A methionine on one helix of the target, the IIB subunit of a PTS cellobiose transporter from Lactobacillales, sat at the heart of this site, between a proline-rich hydrophobic loop and a run of charged side chains.

Target sequence: MKRALIICAGGMSSSLIAKKTTDYLQGKGKDIELDATSQSQGAKMIEKDEFDLYLVSPQTKMYFSSLEKAANKKGKPIVNIPPQAYVPIPMGIEKMAKLVENNI

Starting antibody Fv: VH: QVQLVQSGAEVKKPGASVKVSCKASGYTFTDYIMNWMRQAPGQGLEWMGWISPEFGLATYADKFQGRVTFTLDTSISTAYMELSRLRSDDTAVYYCARFDVSLDKQRDYWGQGTLVTVSS VL: DVVMTQSPLSLPVTLGQPASISCRSSQSLLPNISIDFLHWYLQKPGQSPQLLIYLVSNRESGVPDRFSGSGSGTDFTLKISRVEAEDVGVYYCMQLYYKPLTFGQGTKLEIK

Predicted structure:
Amino acid sequence: MKRALIICAGGMSSSLIAKKTTDYLQGKGKDIELDATSQSQGAKMIEKDEFDLYLVSPQTKMYFSSLEKAANKKGKPIVNIPPQAYVPIPMGIEKMAKLVENNI
Amino acid sequence: QVQLVQSGAEVKKPGASVKVSCKASGYTFTDYIMNWMRQAPGQGLEWMGWISPEFGLATYADKFQGRVTFTLDTSISTAYMELSRLRSDDTAVYYCARFDVSLDKQRDYWGQGTLVTVSS
Amino acid sequence: DVVMTQSPLSLPVTLGQPASISCRSSQSLLPNISIDFLHWYLQKPGQSPQLLIYLVSNRESGVPDRFSGSGSGTDFTLKISRVEAEDVGVYYCMQLYYKPLTFGQGTKLEIK
């Protein structure tokens, strides 16, 4: 099981996107699970080193550089989520799933 | 300036296939999903599916699964829709469209449409 | 498939009068967040569809402010405060929250 973490501003959108993307990937036979956390917890969660990929939401893009430093110390990839992938609809979930697959 | 320019009208016999092209310009072709819709004469719009140029993966509406194929030629920024085993009720205007959706914004770009007529 | 039901299907209107078009979805378009993925399109005679209103109530660039959208969940409305000759065509609602993407049947607006 590979795991990816969305670092977001909070709210229900990130949890829904994580769930829908997980369901999509597992429905295609990929052993990948997404979870979400707030930006304020982002560095702490990276330090725990329990994820294989970090994804920074469009709303928290300004924190990318500091989160990237933390991820690089752990040798883990971290990417920005483009706005079109951060939408809990079929088109967005497909882009999000591909972003995860290409970077995990 | 984004443009989607489709191939010209076609007349086909039942049982044949048709391939409609959609040439994109004014944006990075591989960054956006291409949707395909159709509209029978005097009828409403029907979504057929989409293809991701970035990943080459197509999704088809169940109704068209097995008869429609979406393909790409990224070297010329062109998407294709091929519909096989044509029937008279496949007579329609076929559209390509780029939907640019985010949580707070939408932009749509539609091709001009391609009339496909299926008749004996 | 989510069915989008428009009412009325034919809408003759006198120039300068208001018009209202209803769109109802067979399932809620927003089960878990505060954003409804419902758009309105106008297809003028001989043209491709054009986006008017996105995400229920947001006017696309260049769309006059006499067009407005409202609603949530399953019930949505497009209003035209004063119909003009250029507003003639067929109006469609579309949902993009569920796959397949689905359109309403269309409402043909005509000047009487």

All structures and binding effects here were computed, and none was measured in an experiment. H: and L: mark the antibody's heavy and light chains, unprefixed residues belong to the target, and numbering is sequential along each chain.

At the start, that methionine, Met91, was surrounded by H:Ile33, H:Trp50 and H:Phe99. H:Glu54 formed a salt bridge with Lys95, while L:Phe37 lay against Val87, Pro88 and Ile89 in the loop.

## Design 1: H:Leu103Trp

H:Leu103Trp was predicted to weaken binding severely. The CDR-H3 leucine had rested against Tyr86 and Val87. With tryptophan the complex could not be modelled reliably, so a lack of room for the indole is only a plausible explanation. The starting sequence remained the working design.

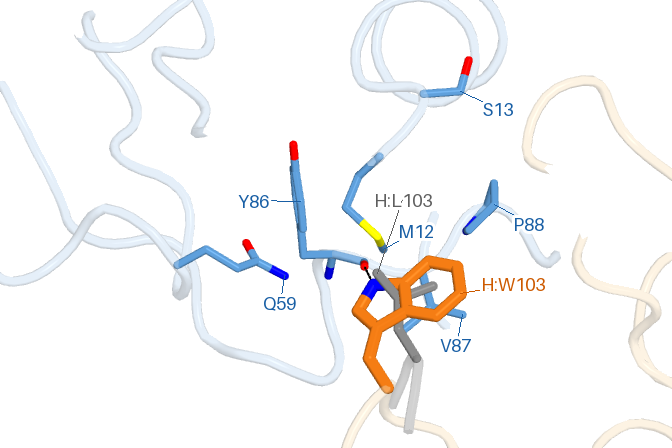
H:Leu103Trp, with the old side chain in gray, the new one in orange, and target residues including Tyr86, Val87 and Pro88 in blue. Each close-up shows one of several predicted models, with close polar atoms joined by dashes; the description keeps to bonds found in a majority of the models.

## Design 2: H:Asn35Tyr

Computed binding went down sharply with H:Asn35Tyr, and it was dropped. The CDR-H1 asparagine had only grazed Met91, and the variant gave no trustworthy binding geometry. This position usually lies deep in an antibody's combining site, where a long, rigid ring may not have fitted.

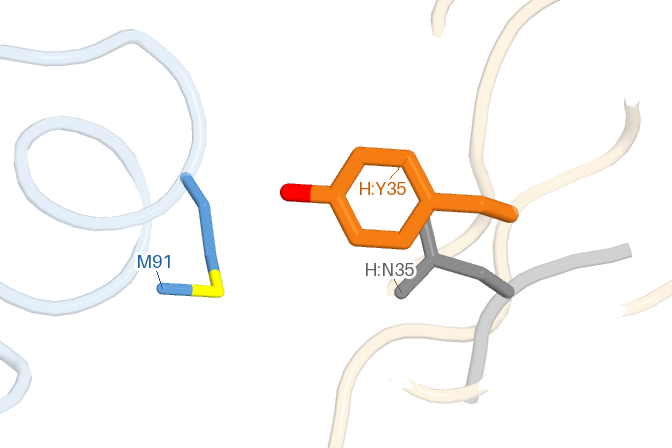
H:Asn35Tyr beside the target's Met91.

## Design 3: H:Ser52Asp

H:Ser52Asp was predicted to strengthen binding and entered the working design. The CDR-H2 serine had no stable partner on the target, whereas aspartate lay against Lys95 and formed a salt bridge with it. A second carboxylate at this lysine probably explained the gain.

Elsewhere, L:Lys99 paired with Glu94 and H:Val101 reached Met91. The backbone hydrogen bond between H:Asp31 and Lys95 was lost, as was the packing of H:Trp50 against Glu94 and of H:Leu103 against Tyr86.

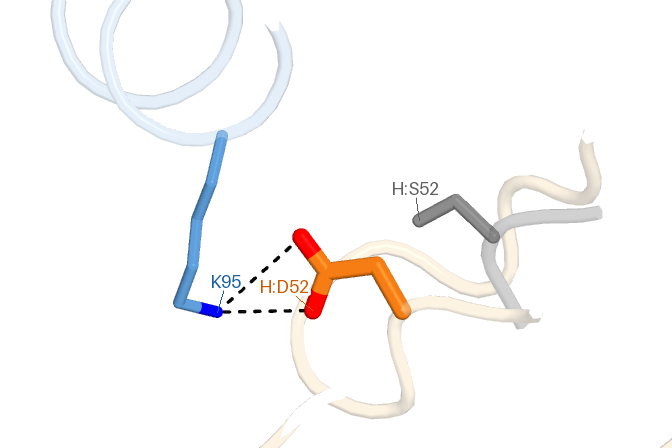
H:Ser52Asp beside the target's Lys95.

## Design 4: L:Ile33Trp

Predicted affinity was essentially unchanged by L:Ile33Trp. In the working design this CDR-L1 isoleucine touched Met12. Tryptophan met Leu16 and Pro88 instead, and a backbone hydrogen bond appeared between H:Ile33 and Gln84. Exchanging one hydrophobic patch for another seemed an even trade, and isoleucine stayed.

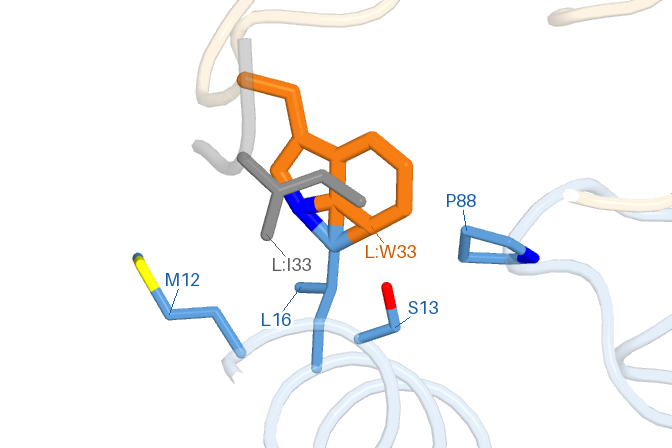
L:Ile33Trp with Met12, Ser13, Leu16 and Pro88 of the target.

## Design 5: H:Leu103Phe

H:Leu103Phe was predicted to be tolerated but brought no gain, so it was not kept. Both side chains contacted Pro88. H:Ile33 gained a backbone hydrogen bond to Gln84, while H:Val101 lost Ile89 and L:Ile33 lost Met12. Since a single ring was accepted, tryptophan's trouble here may have been its size.

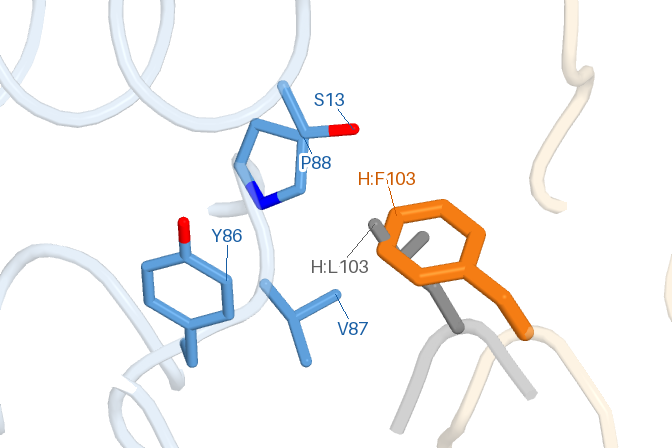
H:Leu103Phe near target residues Ser13, Tyr86, Val87 and Pro88.

## Design 6: H:Ile33Phe

Computed binding went up greatly with H:Ile33Phe, which was carried forward. The CDR-H1 isoleucine had contacted Met91 and Lys95, and phenylalanine kept both while extending to Gln84. A flat aromatic face suits both a methionine thioether and the aliphatic stem of a lysine.

CDR-H3 also engaged more closely: H:Val101 gained packing and a backbone hydrogen bond with Gln84, and H:Ser102 met Pro83. These additions apparently outweighed the lost contacts of H:Phe55 with Asn102 and of L:Ile33 with Met12.

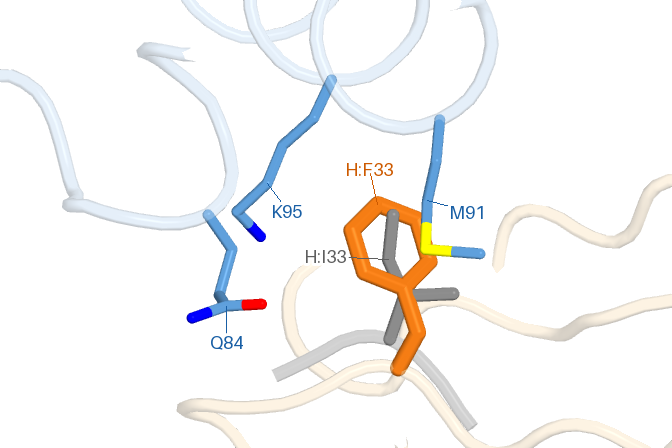
H:Ile33Phe with the target's Gln84, Met91 and Lys95.

## Design 7: H:Asn35Leu

The predicted effect of H:Asn35Leu was positive, and it joined the working design. Where asparagine had scarcely reached Met91, leucine packed against it, and H:Trp50 regained its packing with Glu94. Taken with the tyrosine result, this suggested a space suited to a nonpolar side chain of moderate size.

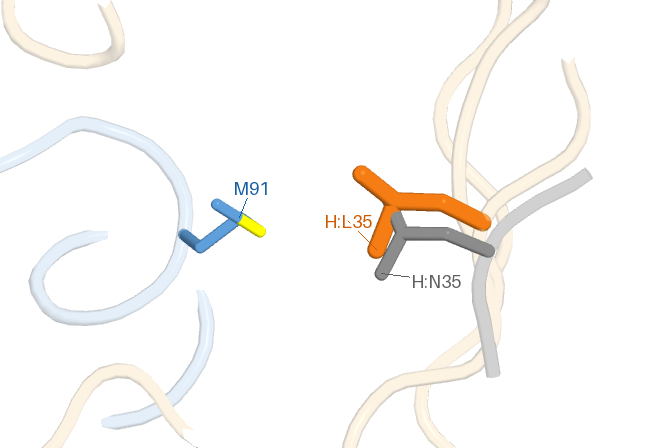
H:Asn35Leu next to Met91 of the target.

## Design 8: H:Phe55Tyr

H:Phe55Tyr left computed binding about where it was. The CDR-H2 phenylalanine had spanned Lys95, Lys98 and Leu99, but tyrosine kept only Lys98. Glu94 gained a hydrogen bond from H:Trp50 and a contact with H:Leu57, yet lost its salt bridge to L:Lys99 and lay near the like charge of H:Asp52. These and other shifts may have cancelled out, and phenylalanine was retained.

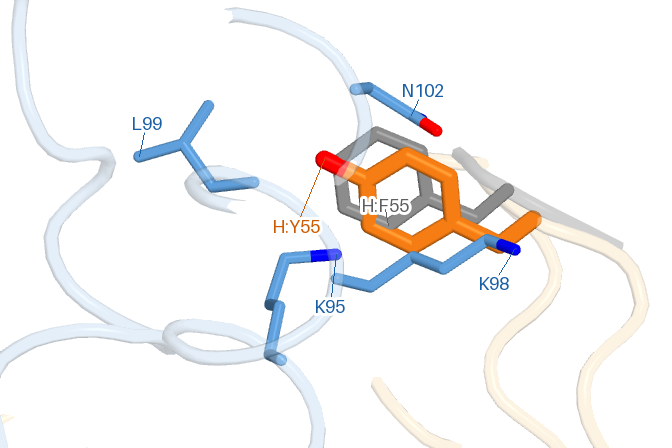
H:Phe55Tyr alongside target residues Lys95, Lys98, Leu99 and Asn102.

## Design 9: H:Leu57Phe

The predicted effect of H:Leu57Phe was neutral, so it was not adopted. Leucine at this CDR-H2 position touched only Lys98, and the ring added Glu94 and Lys95. Extra contact with flexible, charged side chains may simply have been worth little.

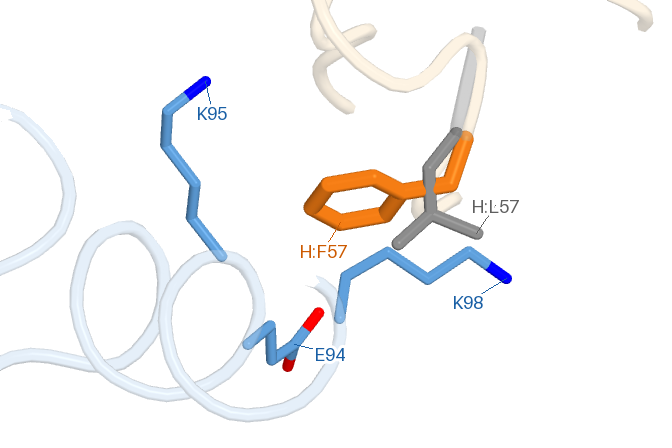
H:Leu57Phe with Glu94, Lys95 and Lys98 of the target.

## Design 10: L:Tyr97Leu

With L:Tyr97Leu, predicted affinity held steady. The CDR-L3 tyrosine had hydrogen-bonded to Lys20, whereas leucine only brushed Lys20, Pro88, Ile89 and Pro90. That bond probably contributed little, as is common when water can replace a partner. The working design kept its tyrosine.

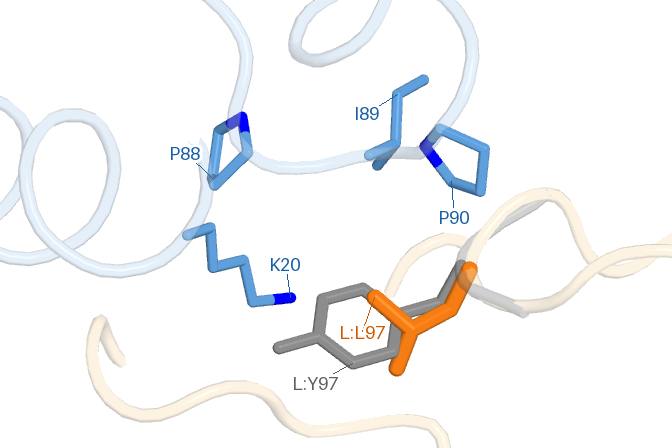
L:Tyr97Leu near the target's Lys20, Pro88, Ile89 and Pro90.

## Design 11: H:Met34Ile

H:Met34Ile made no appreciable difference to computed binding and was set aside. Neither side chain made lasting contact with the target. Although it lies between two CDR-H1 residues that touched Met91, this position typically points into the antibody's own core.

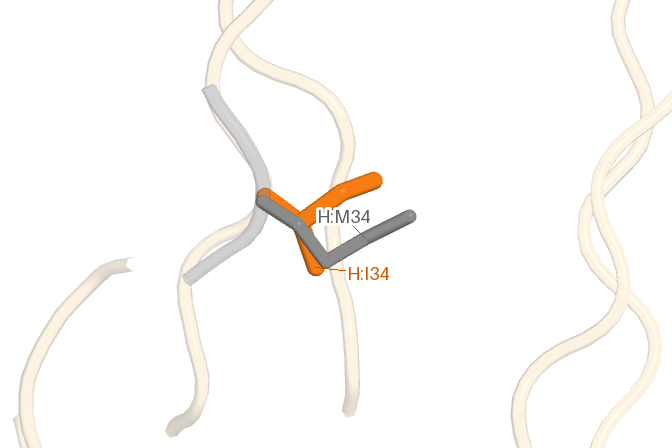
H:Met34Ile, with no target residue close enough to be drawn.

## Design 12: H:Trp50Ile

H:Trp50Ile was predicted to be highly damaging, and tryptophan stayed. The CDR-H2 indole had covered Pro90, Met91 and Glu94, while isoleucine reached Met91 alone. The losses spread, with H:Tyr32 parting from Gln84, H:Leu35 from Met91 and H:Phe55 from Leu99. The broad ring thus seemed to help seat the helix against both CDR-H1 and CDR-H2.

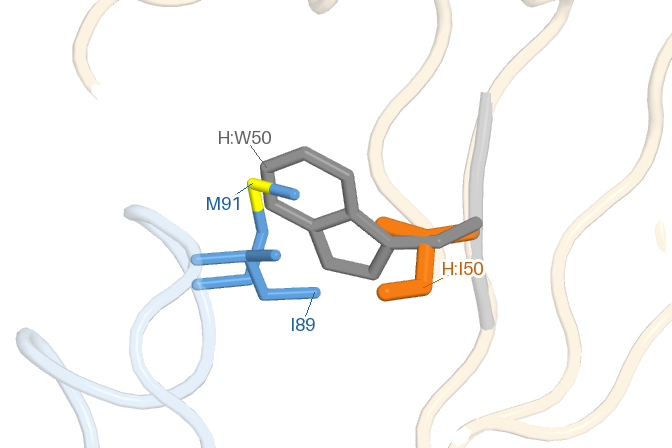
H:Trp50Ile with the target's Ile89 and Met91, the old binder laid onto the new pose.

## Design 13: H:Leu57Val

H:Leu57Val was predicted to be tolerated, without a benefit that would carry it forward. Valine preserved leucine's contact with Lys98. With valine, leucine and phenylalanine all faring alike, side-chain size appeared to matter little here.

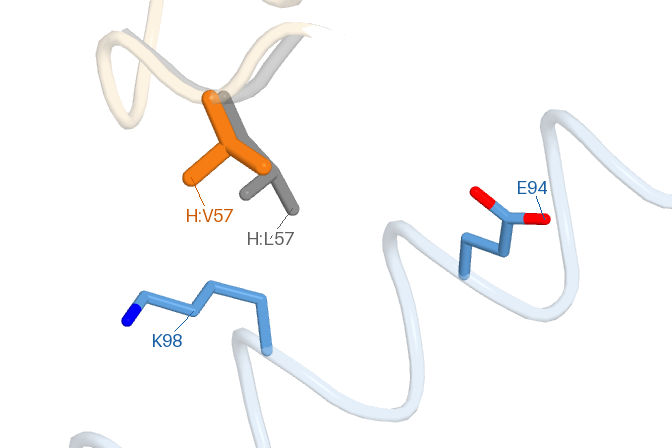
H:Leu57Val beside target residues Glu94 and Lys98.

## Design 14: H:Ser102Arg

Computed binding stayed level with H:Ser102Arg, and serine was retained. Both residues touched Pro83 from CDR-H3, and arginine found no salt-bridge partner. New contacts of H:Val101 with Val87 and of H:Leu103 with Pro88 brought no evident advantage.

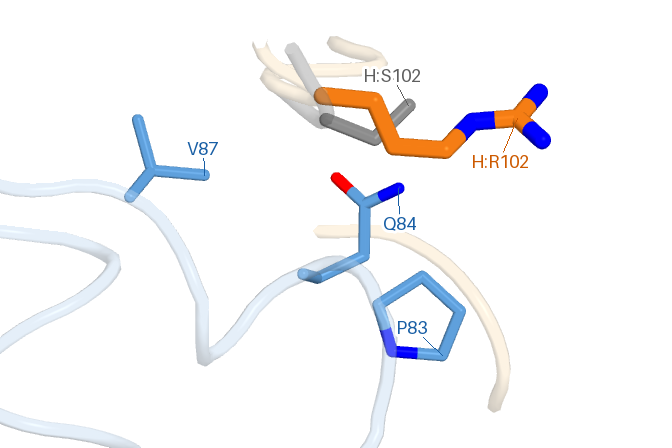
H:Ser102Arg with Pro83, Gln84 and Val87 of the target.

## Design 15: H:Phe33Asp

Predicted affinity decreased steeply with H:Phe33Asp, which was discarded. Aspartate still touched Met91 and formed a salt bridge with Lys95, but gave up the ring's packing against Gln84 and Lys95. That lysine also lost its salt bridge to H:Glu54 and its packing with H:Asp52 and H:Phe55.

A third carboxylate probably just competed for the same lysine while placing charge beside nonpolar Met91. A new hydrogen bond from H:Trp50 to Glu94 and a contact between L:Leu96 and Ile89 did not compensate.

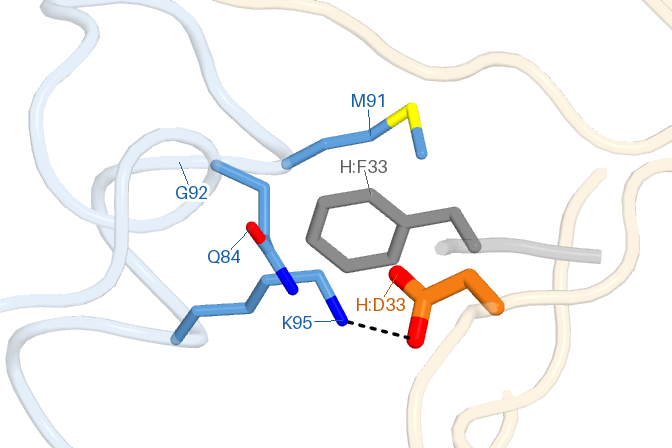
H:Phe33Asp among the target's Gln84, Met91, Gly92 and Lys95.

## Design 16: H:Phe33Leu

The predicted effect of H:Phe33Leu was negative, though milder than that of aspartate, and phenylalanine stayed. Like the original isoleucine, leucine contacted Met91 and Lys95 but missed Gln84. H:Asp52 and H:Phe55 both lost packing on the helix, and H:Asp52 came close to the like-charged Glu94. Hydrogen bonds from the H:Asp31 backbone to Gln84 and from H:Trp50 to Glu94 appeared, but hydrophobicity without the ring's reach seemed insufficient.

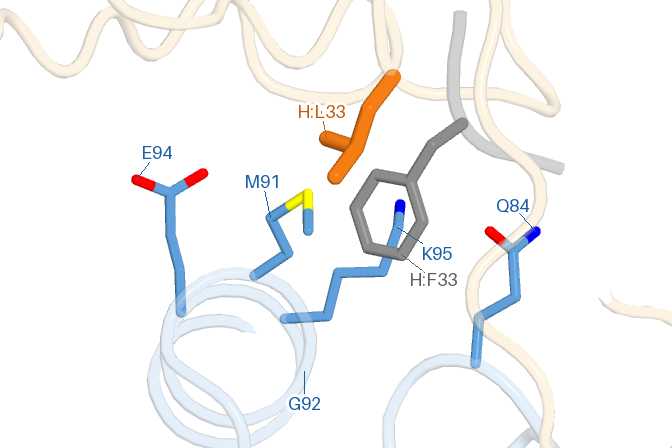
H:Phe33Leu with target residues including Gln84, Met91, Glu94 and Lys95.

## The overall best design

Design 7, which combined H:Ile33Phe, H:Asn35Leu and H:Ser52Asp, ranked highest. It was predicted to bind far more strongly than the start, and its interface was modelled with confidence.

Final sequence: VH: QVQLVQSGAEVKKPGASVKVSCKASGYTFTDYFMLWMRQAPGQGLEWMGWIDPEFGLATYADKFQGRVTFTLDTSISTAYMELSRLRSDDTAVYYCARFDVSLDKQRDYWGQGTLVTVSS VL: DVVMTQSPLSLPVTLGQPASISCRSSQSLLPNISIDFLHWYLQKPGQSPQLLIYLVSNRESGVPDRFSGSGSGTDFTLKISRVEAEDVGVYYCMQLYYKPLTFGQGTKLEIK

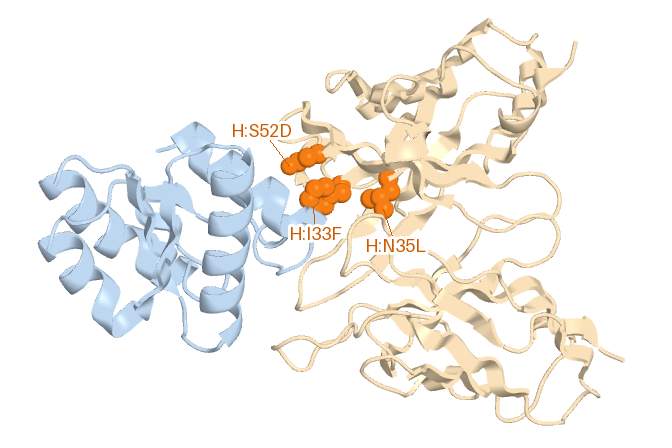
The whole final complex, with the target in pale blue, the binder in pale orange, and side chains that differ from the start as orange spheres.

## What this target wants from a binder

The predictions favored a close-fitting nonpolar enclosure for Met91: an aromatic ring at H:33 that also reached Gln84, a medium-sized aliphatic residue at H:35, and tryptophan at H:50. Next to it, they favored acidic residues at H:52 and H:54 paired with Lys95. H:Val101, H:Leu103 and L:Phe37 covered the hydrophobic loop from Val87 to Ile89, though of these only H:103 was varied.

The substitutions tried at H:34, H:55, H:57, H:102, L:33 and L:97 made little predicted difference, even when they added contacts. The predictions argued against tryptophan at H:103, tyrosine at H:35, shrinking H:50 to isoleucine, and replacing the ring at H:33 with an aliphatic side chain or a negative charge.